# Substitutions in an antibody Fv against an eL8-family protein

The target is a ribosomal protein eL8/eL30/eS12/Gadd45 domain-containing protein from Bacillota, possibly one domain of it: MTDKIYGMIGLSRKSGSLVLGFDLVEEQIKKKKLHLVIFTSDSSEKGRNHLIQLCDAYEVKYLEHGSKQELGKILNKLEVSFVGIRDKNMAGYIIKHD

The starting Fv: VH: QVQLVQSGAEVKKPGASVKVSCKASGYTSIHVLIEWVRQAPRQGLEWMGEIHLDNKYKRLNQKFKDRVTMTRDTSTSTVYMELSSLRSEDTAVYYCARSEAGLAMAYWGQGTLVTVSS VL: DIVMTQTPLSLSVTPGQPASISCRSSQSLYLEPGKNSLYWYLHKPGQPPQLLIYEGSKRFSGVPDRFSGSGSGTDFTLKISRVEAEDVGVYYCMQRFDSPKTFGGGTKVEIK

Here is the predicted structure of the unmutated complex.
């Protein structure tokens, strides 16, 4: 059984469409470069609330998926709590499968 | 013309549950985040939580802990707020409101009076 | 929780005169220049609340220009340059900087 959202996150990284981590996601929201922000269910509440406010202000969609350890495994990192998707079609695929 | 239409007034006894509906309609192409806010008699406004109509995102005010459940039915563009273990202090008008980019609670439903009487 | 403190609790205003309402937050609501996570609502009798000011100072669509919001960080002000009879109601500030979203206690505006 393959998680379709994790699969597309992996493809987004390979294509250069993936933005990793709080600081880069925050920066790219403000630059209007993202079509989707994804945060994990166990991400910090403060970080999540901050990014949601920015997403609302800059008209970026967001959703919650997975855990920081699971997302870290997919991205070959210890933990990843926040990612952003630059490509509109890849973001749309993830939103559709949420 | 964004519209939010809520279910009608309810009278409940202490210990019961109430489920209020909020149907969103009108043109919208972005962010359908529905907020729930209540106001008890002679009191201020109190945020209860939020639920996205089109994805799994939701957040609840910890004050309500396990008493509040928020659900949605995307086929009817309707969200629900259920408050369980009702107490007399839960007597209030319950509002749904829609947030969109940059705007918090820009469009409001008509409100639903829930009366909890023993 | 971020505590929102409004003053005064009530205002009695002669029609055509200005009114000023203060809202102070227990934490900074600052996001960036010109954007604070602070909102103003009017709750008229018999109606749901309505948004007046968003992001601290921006007027929502359809709101008369006699309403203005100012301030940054922790101190915010709503001003009504000339109060009209239709402005009667309770004014609330609200923050969405952090969860839970919280409202001020309200300021009742009446015509005397």
């Amino acid at each position: 059984m393959t998680d379709k959202i994790y699969g597309m996150i992996g493809l987004s990284r390979k294509s250069g469409s993936l933005v990793l981590g709080f600081d880069l996601v925050e920066e790219q929201i403000k630059k209007k470069k993202l079509h989707l922000v994804i945060f994990t269910s166990d991400s910090s509440e403060k970080g999540r609330n901050h990014l949601i406010q920015l997403c609302d202000a800059y008209e970026v969609k967001y959703l919650e998926h997975g855990s920081k350890q699971e997302l870290g495994k997919i991205l070959n990192k210890l933990e990843v709590s926040f990612v952003g998707i630059r490509d509109k079609n890849m973001a749309g695929y993830i939103i559709k499968h949420d | 013309q964004v519209q939010l239409v809520q279910s009608g007034a309810e009278v409940k006894k202490p210990g019961a549950s109430v489920k209020v509906s909020c149907k969103a309609s009108g043109y919208t192409s972005i962010h359908v985040l529905i907020e729930w806010v209540r106001q008890a008699p002679r009191q201020g406004l109190e945020w209860m939580g939020e639920i996205h109509l089109d994805n799994k995102y939701k957040r609840l005010n910890q004050k309500f802990k396990d008493r509040v459940t928020m659900t949605r039915d995307t086929s009817t563009s309707t969200v629900y707020m259920e408050l369980s273990s009702l107490r007399s202090e839960d007597t209030a008008v319950y509002y749904c409101a829609r947030s969109e980019a940059g705007l918090a609670m820009a469009y409001w439903g008509q409100g639903t009076l829930v009366t909890v009487s023993s | 929780d971020i505590v929102m403190t409004q003053t005064p609790l009530s205002l009695s205003v002669t029609p055509g005169q200005p009114a000023s309402i203060s809202c102070r937050s227990s934490q900074s609501l600052y996001l960036e220049p010109g954007k604070n996570s602070l909102y103003w609502y009017l709750h008229k009798p018999g109606q749901p609340p309505q948004l007046l000011i968003y992001e601290g100072s921006k007027r929502f669509s359809g709101v008369p220009d006699r309403f203005s919001g100012s301030g940054s960080g922790t101190d915010f002000t709503l001003k009504i340059s000339r109060v009209e009879a239709e402005d009667v109601g309770v004014y609330y500030c609200m923050q969405r900087f952090d969860s839970p979203k919280t409202f001020g206690g309200g300021t009742k505006v009446e015509i005397k």

The site spans a helical stretch of the target from Glu45 to Tyr58, a loop from Glu59 to Lys61 and a strand from Tyr62 to His65, along with Lys30, Phe39 and Asp98. Structures and outcomes alike are computed, so each verdict reflects a model's assessment of the interface rather than an experiment.

Binder residues are marked VH or VL, and all others belong to the target. Numbering is sequential along each chain. Each mutant is built on and compared with the baseline, the best design so far. Initially this is the starting Fv, which the model cannot place reliably on the target.

## Mutant 1

Q: What does changing VH histidine 31 to aspartate do?

A: It is predicted to be deleterious. This adds a negative charge to CDR-H1, but neither design has a dependable pose to explain the result.

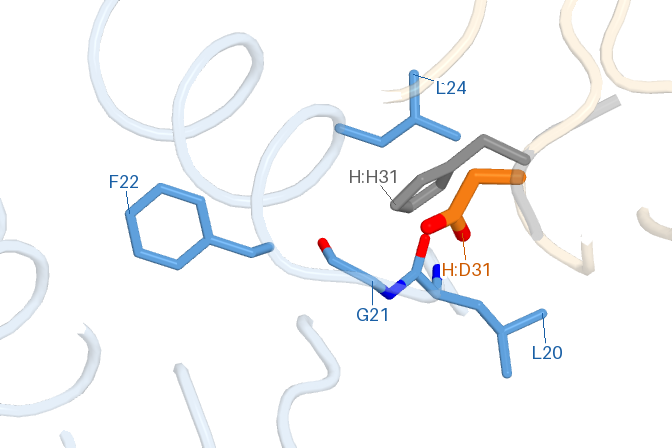
VH histidine 31 to aspartate near Leu20, Phe22 and Leu24, with the old binder overlaid on the new pose, the old side chain gray, the new orange and target residues blue. Each close-up shows one of several predicted models, with close polar atoms joined by dashes; the text follows the consensus of the predictions, so the two can differ.

## Mutant 2

Q: What about VH histidine 31 to glutamate?

A: Predicted affinity falls, and placement remains uncertain. Both acids trail histidine, suggesting that negative charge suits this position poorly.

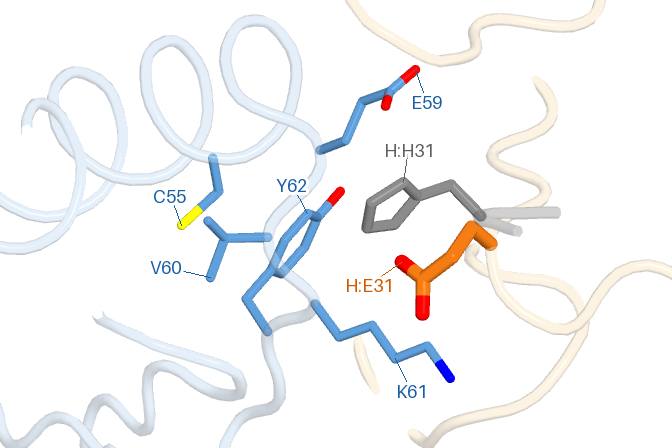
VH histidine 31 to glutamate beside Glu59, Val60, Lys61 and Tyr62.

## Mutant 3

Q: How does VH alanine 101 to valine fare?

A: It is computed to be unfavorable. A branched side chain may be awkward here in CDR-H3, though no reliable pose supports that inference.

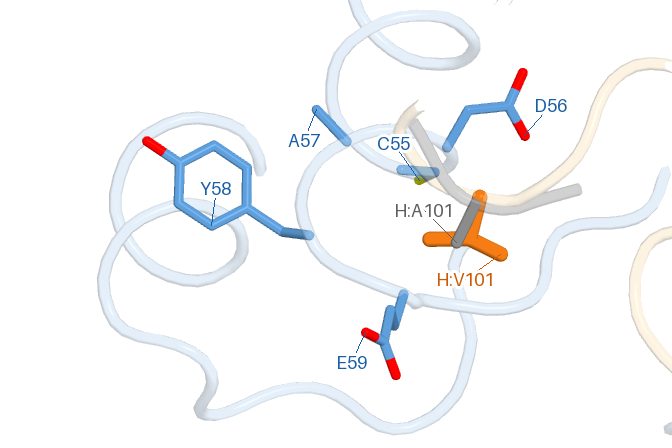
VH alanine 101 to valine near Asp56, Ala57 and Tyr58.

## Mutant 4

Q: What follows from VL leucine 31 to valine?

A: The mutant comes out behind in the prediction. Valine shortens a hydrophobic CDR-L1 side chain, but the docking is too uncertain to identify a lost contact.

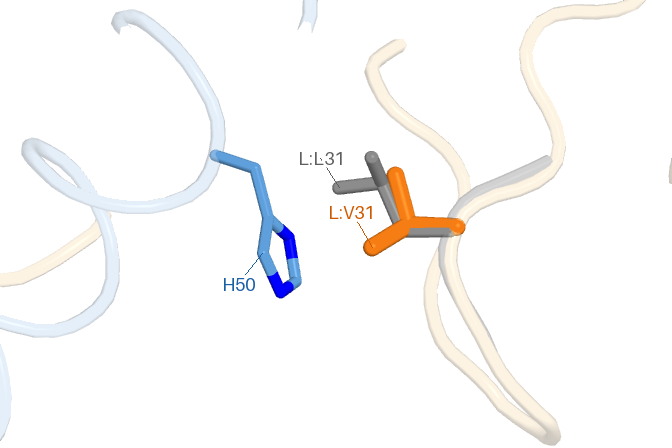
VL leucine 31 to valine near His50, with the old binder overlaid on the new pose.

## Mutant 5

Q: What happens with VH serine 29 to alanine plus VH arginine 59 to glutamine?

A: The pair is expected to reduce affinity. CDR-H1 loses a hydroxyl and CDR-H2 a positive charge. The pose remains unsettled, and neither substitution can be singled out.

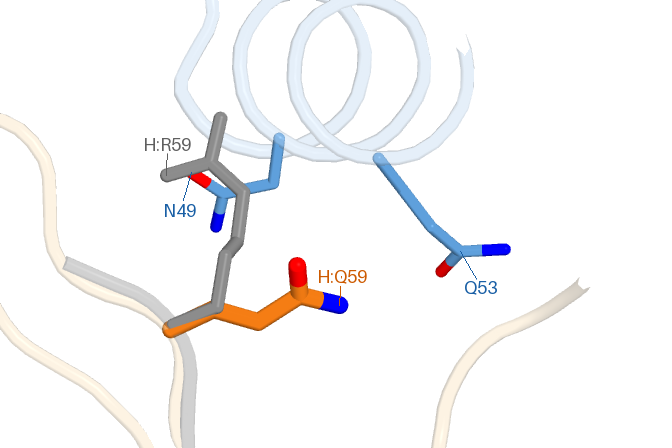
VH arginine 59 to glutamine near Asn49 and Gln53, with the old binder overlaid on the new pose.

## Mutant 6

Q: And VH leucine 33 to phenylalanine with VH glycine 102 to alanine?

A: Predicted affinity falls, so the starting Fv remains the baseline. Both substitutions add bulk, but there are no trustworthy contacts to interpret.

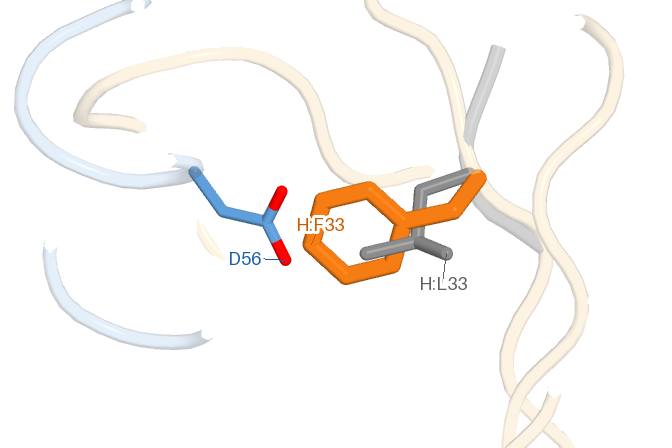
VH leucine 33 to phenylalanine near Asp56, with the old binder overlaid on the new pose.

## Mutant 7

Q: What results from VH histidine 31 to asparagine with VH alanine 101 to glycine?

A: Predicted affinity rises sharply, and this becomes the baseline. The previously uncertain pose is now defined. VH Asn31 hydrogen-bonds to the Val60 backbone and rests against Tyr62, while VH Gly101 grazes Asp56 and Ala57.

A neutral amide can donate a hydrogen bond to a backbone carbonyl, which the two carboxylates tried earlier cannot. Glycine may give CDR-H3 room or flexibility that alanine and valine deny it. Either substitution, or both, could be responsible.

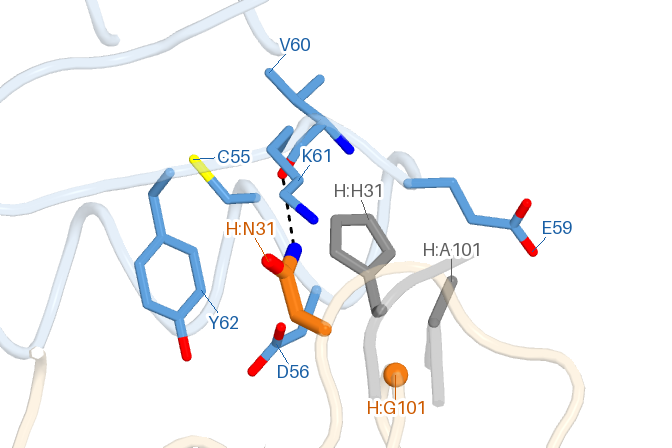
VH histidine 31 to asparagine and VH alanine 101 to glycine, with Asp56, Val60 and Tyr62.

## Mutant 8

Q: How does VH isoleucine 30 to threonine combine with VL phenylalanine 97 to tryptophan?

A: The pair is predicted to be neutral and is not kept. VH Thr30 retains isoleucine's packing against Glu59 and Lys61, loses Val60, and hydrogen-bonds to Lys61 through its own backbone. Where VL Phe97 skimmed the helix, tryptophan leans on His50 and its backbone bonds to Gln53. Further gains, including a salt bridge from VH Arg59 to Glu45, bring no net advantage.

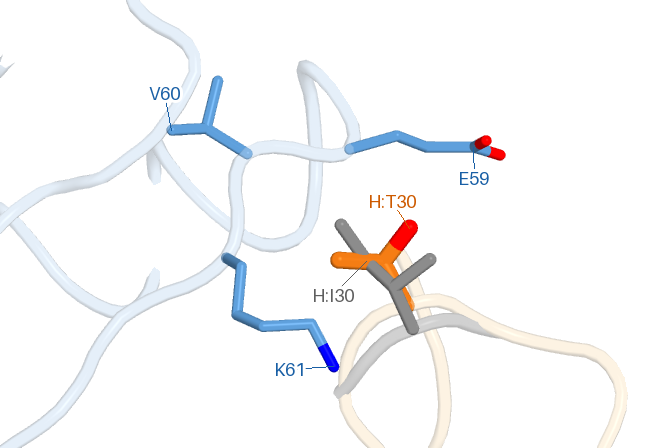
VH isoleucine 30 to threonine beside Glu59, Val60 and Lys61.

## Mutant 9

Q: What is the effect of VL arginine 96 to serine?

A: Predicted affinity holds about level, and the baseline stays. Serine gives up the salt bridge to Asp56, keeps the backbone bond to Gln53, and replaces packing against Gln53 with a side-chain hydrogen bond. VL Gln27 and VL Asp98 gain contacts with Lys46, which may help compensate.

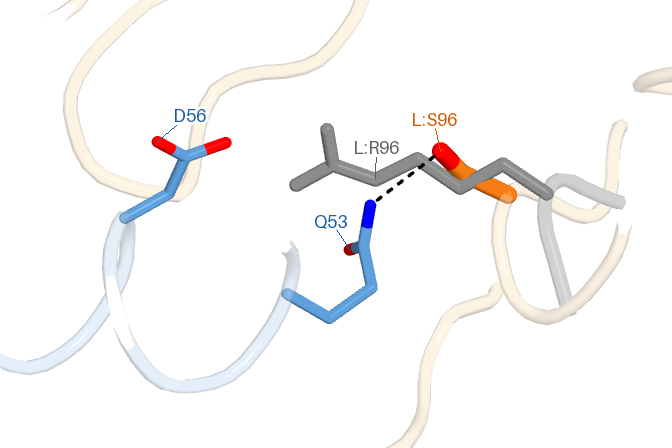
VL arginine 96 to serine with Gln53 and Asp56.

## Mutant 10

Q: What does VL aspartate 98 to glutamate do?

A: It is computed to be neutral and is left behind. VL Asp98 hydrogen-bonds to Asn49 but sits near the like-charged Glu45. Glutamate avoids that proximity yet only brushes Asn49, so the two effects may cancel.

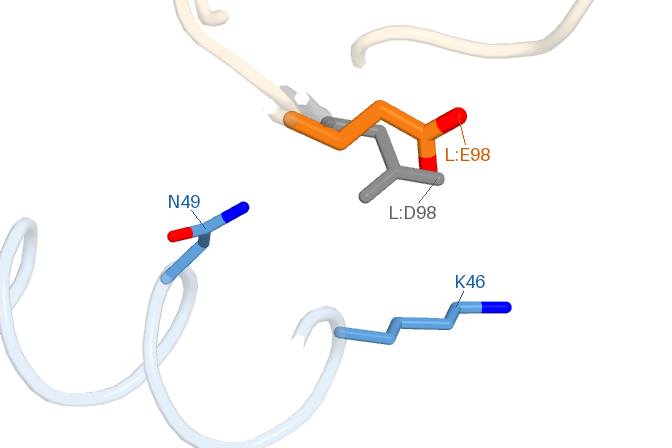
VL aspartate 98 to glutamate near Lys46 and Asn49.

## Mutant 11

Q: How does VH isoleucine 30 to threonine fare alongside VH asparagine 55 to arginine?

A: The prediction is roughly a tie, leaving the baseline unchanged. VH Thr30 again loses Val60. VH Arg55 preserves asparagine's bond to the Tyr62 backbone and adds packing against Lys61, Leu63 and Ile95, while the VH Lys56 backbone gains bonds to Glu64 and Asp98. Placing a positive charge beside Lys61 may offset these additions.

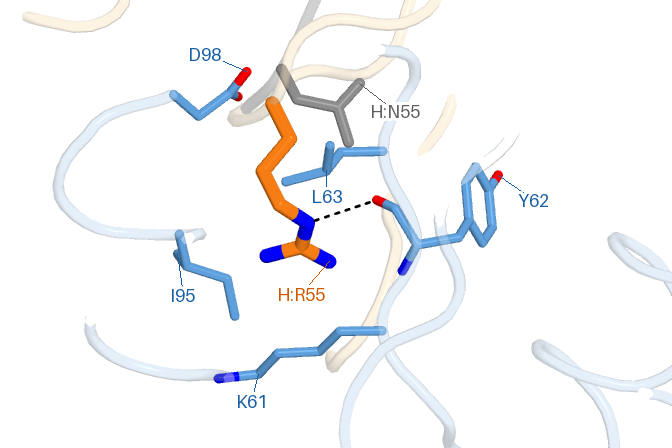
VH asparagine 55 to arginine among Lys61, Tyr62, Leu63 and Ile95.

## Mutant 12

Q: What about VH glycine 102 to arginine with VL lysine 35 to isoleucine?

A: The pair is predicted to be beneficial and joins the baseline. VH Gly102 only grazed Asp56, whereas arginine lies against Ala57. VL Ile35 keeps lysine's faint contact with Ala57 but not with Tyr58. Nearby, VL Leu31 and VL Glu32 now meet Leu54, and VL Glu32 also packs against Lys30. Both loops may fit the helix more closely, although the substitutions' contributions cannot be separated.

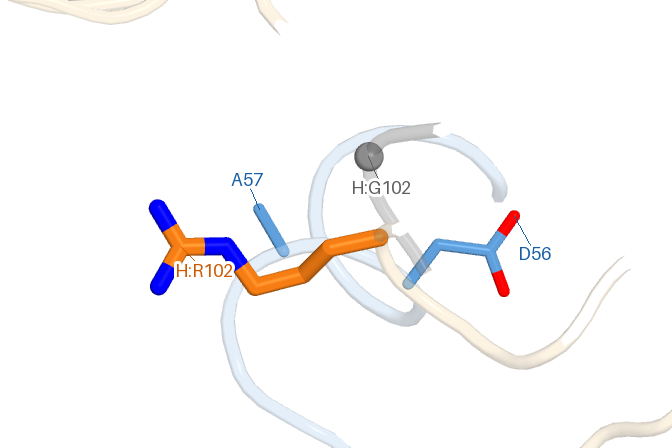
VH glycine 102 to arginine beside Asp56 and Ala57.

## Mutant 13

Q: What follows from VH leucine 33 to lysine plus VH tyrosine 57 to histidine?

A: Little change in affinity is expected, and neither is retained. Where leucine just reached Tyr62, VH Lys33 hydrogen-bonds to it and forms a salt bridge with Asp56. VH His57 keeps Phe39 but exchanges tyrosine's packing against Ile52 and Tyr62 for contact with Arg48 and a bond to Glu64. Hydrogen bonds elsewhere are both gained and lost. The new polar contacts may merely repay the lost hydrophobic packing.

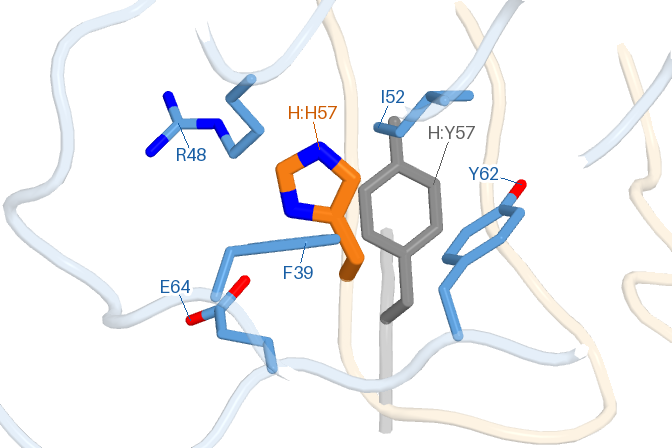
VH tyrosine 57 to histidine among Phe39, Arg48, Ile52, Tyr62 and Glu64.

## Mutant 14

Q: How does VH alanine 104 to isoleucine compare?

A: It comes out ahead in the prediction and becomes the baseline. Alanine had no consistent target contact, and isoleucine only brushes Asp56, so direct contact explains little. The larger side chain may brace CDR-H3, where VH Arg102 gains a hydrogen bond to the Ala57 backbone. The advantage comes despite VL Glu32 losing its salt bridge to Lys30 and its packing against Lys30 and Leu54.

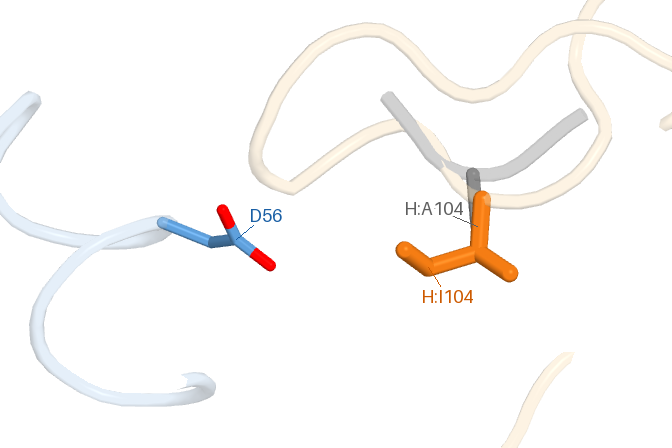
VH alanine 104 to isoleucine near Asp56.

## Mutant 15

Q: What happens with VH histidine 52 to methionine and VL leucine 31 to asparagine?

A: The combination is computed to be unfavorable and is dropped. VH Met52 rests against Tyr62 as histidine did. VL Asn31 gains a hydrogen bond to Gln53 but surrenders leucine's contacts with His50 and Leu54. Reduced hydrophobic coverage of the helix would also fit the earlier valine result, though the methionine may contribute.

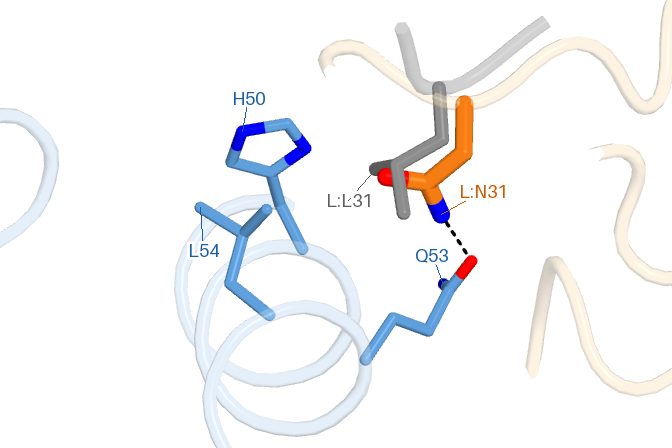
VL leucine 31 to asparagine with His50, Gln53 and Leu54.

## Mutant 16

Q: What results from VH isoleucine 30 to arginine with VH asparagine 55 to isoleucine?

A: Predicted affinity falls steeply, and the baseline stands. VH Arg30 trades packing along Glu59, Val60 and Lys61 for a salt bridge to Glu59. VH Ile55 contacts Tyr62 and Leu63 but cannot make asparagine's hydrogen bond to the Tyr62 backbone, and VH Asn31 loses its bond to that backbone too. Threonine at VH 30 and arginine at VH 55 were tolerated while preserving most of the loop packing and the strand bond, so losing either feature could explain the drop.

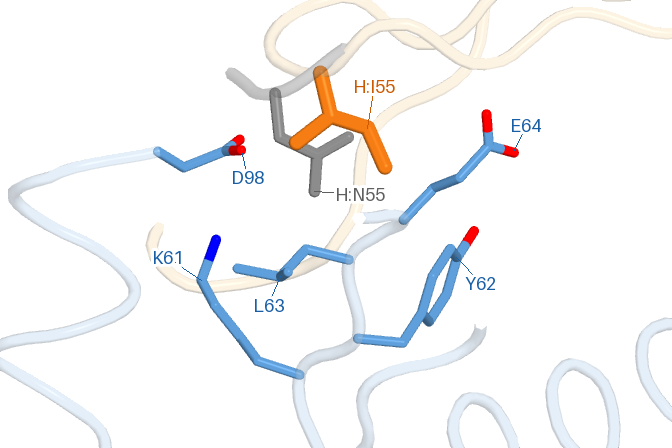
VH asparagine 55 to isoleucine beside Lys61, Tyr62, Leu63 and Glu64.

## The best design and what the target favors

Mutant 14 is the best overall, with predicted affinity far above that of the start. It carries VH Asn31, VH Gly101, VH Arg102, VH Ile104 and VL Ile35.

Its sequence: VH: QVQLVQSGAEVKKPGASVKVSCKASGYTSINVLIEWVRQAPRQGLEWMGEIHLDNKYKRLNQKFKDRVTMTRDTSTSTVYMELSSLRSEDTAVYYCARSEGRLIMAYWGQGTLVTVSS VL: DIVMTQTPLSLSVTPGQPASISCRSSQSLYLEPGINSLYWYLHKPGQPPQLLIYEGSKRFSGVPDRFSGSGSGTDFTLKISRVEAEDVGVYYCMQRFDSPKTFGGGTKVEIK

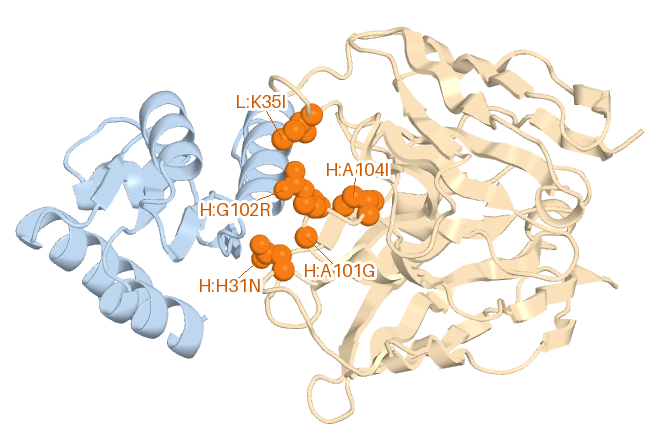
The whole final complex, with the target pale blue, the binder pale orange and side chains that differ from the start as orange spheres.

Along the target's loop and strand, the predictions favor side chains that hydrogen-bond to backbone: VH Asn31 to Val60 and Tyr62, and VH Asn55 to Tyr62. Around them, VH Ile30 covers the loop, VH Asp54 pairs with Lys61, and aromatic rings supply packing, VH His52 against Tyr62 and VH Tyr57 against Phe39, Ile52 and Tyr62.

Along the helix, they favor hydrophobic VL Leu31 across His50, Gln53 and Leu54. VL Ser37 and the VL Phe97 backbone hydrogen-bond to Gln53, VL Glu32 to Tyr58, and VL Asp98 to Asn49. Salt bridges join VH Arg59 to Glu45 and VL Arg96 to Asp56, though the latter appears replaceable. The preferred CDR-H3 combines tiny VH Gly101, long VH Arg102 reaching Ala57, and bulky VH Ile104.

The predictions argue against acids at VH 31, valine at VH 101, shorter side chains at VL 31, and combinations that sacrifice loop packing and backbone hydrogen bonds. An added salt bridge is no assurance of higher predicted affinity.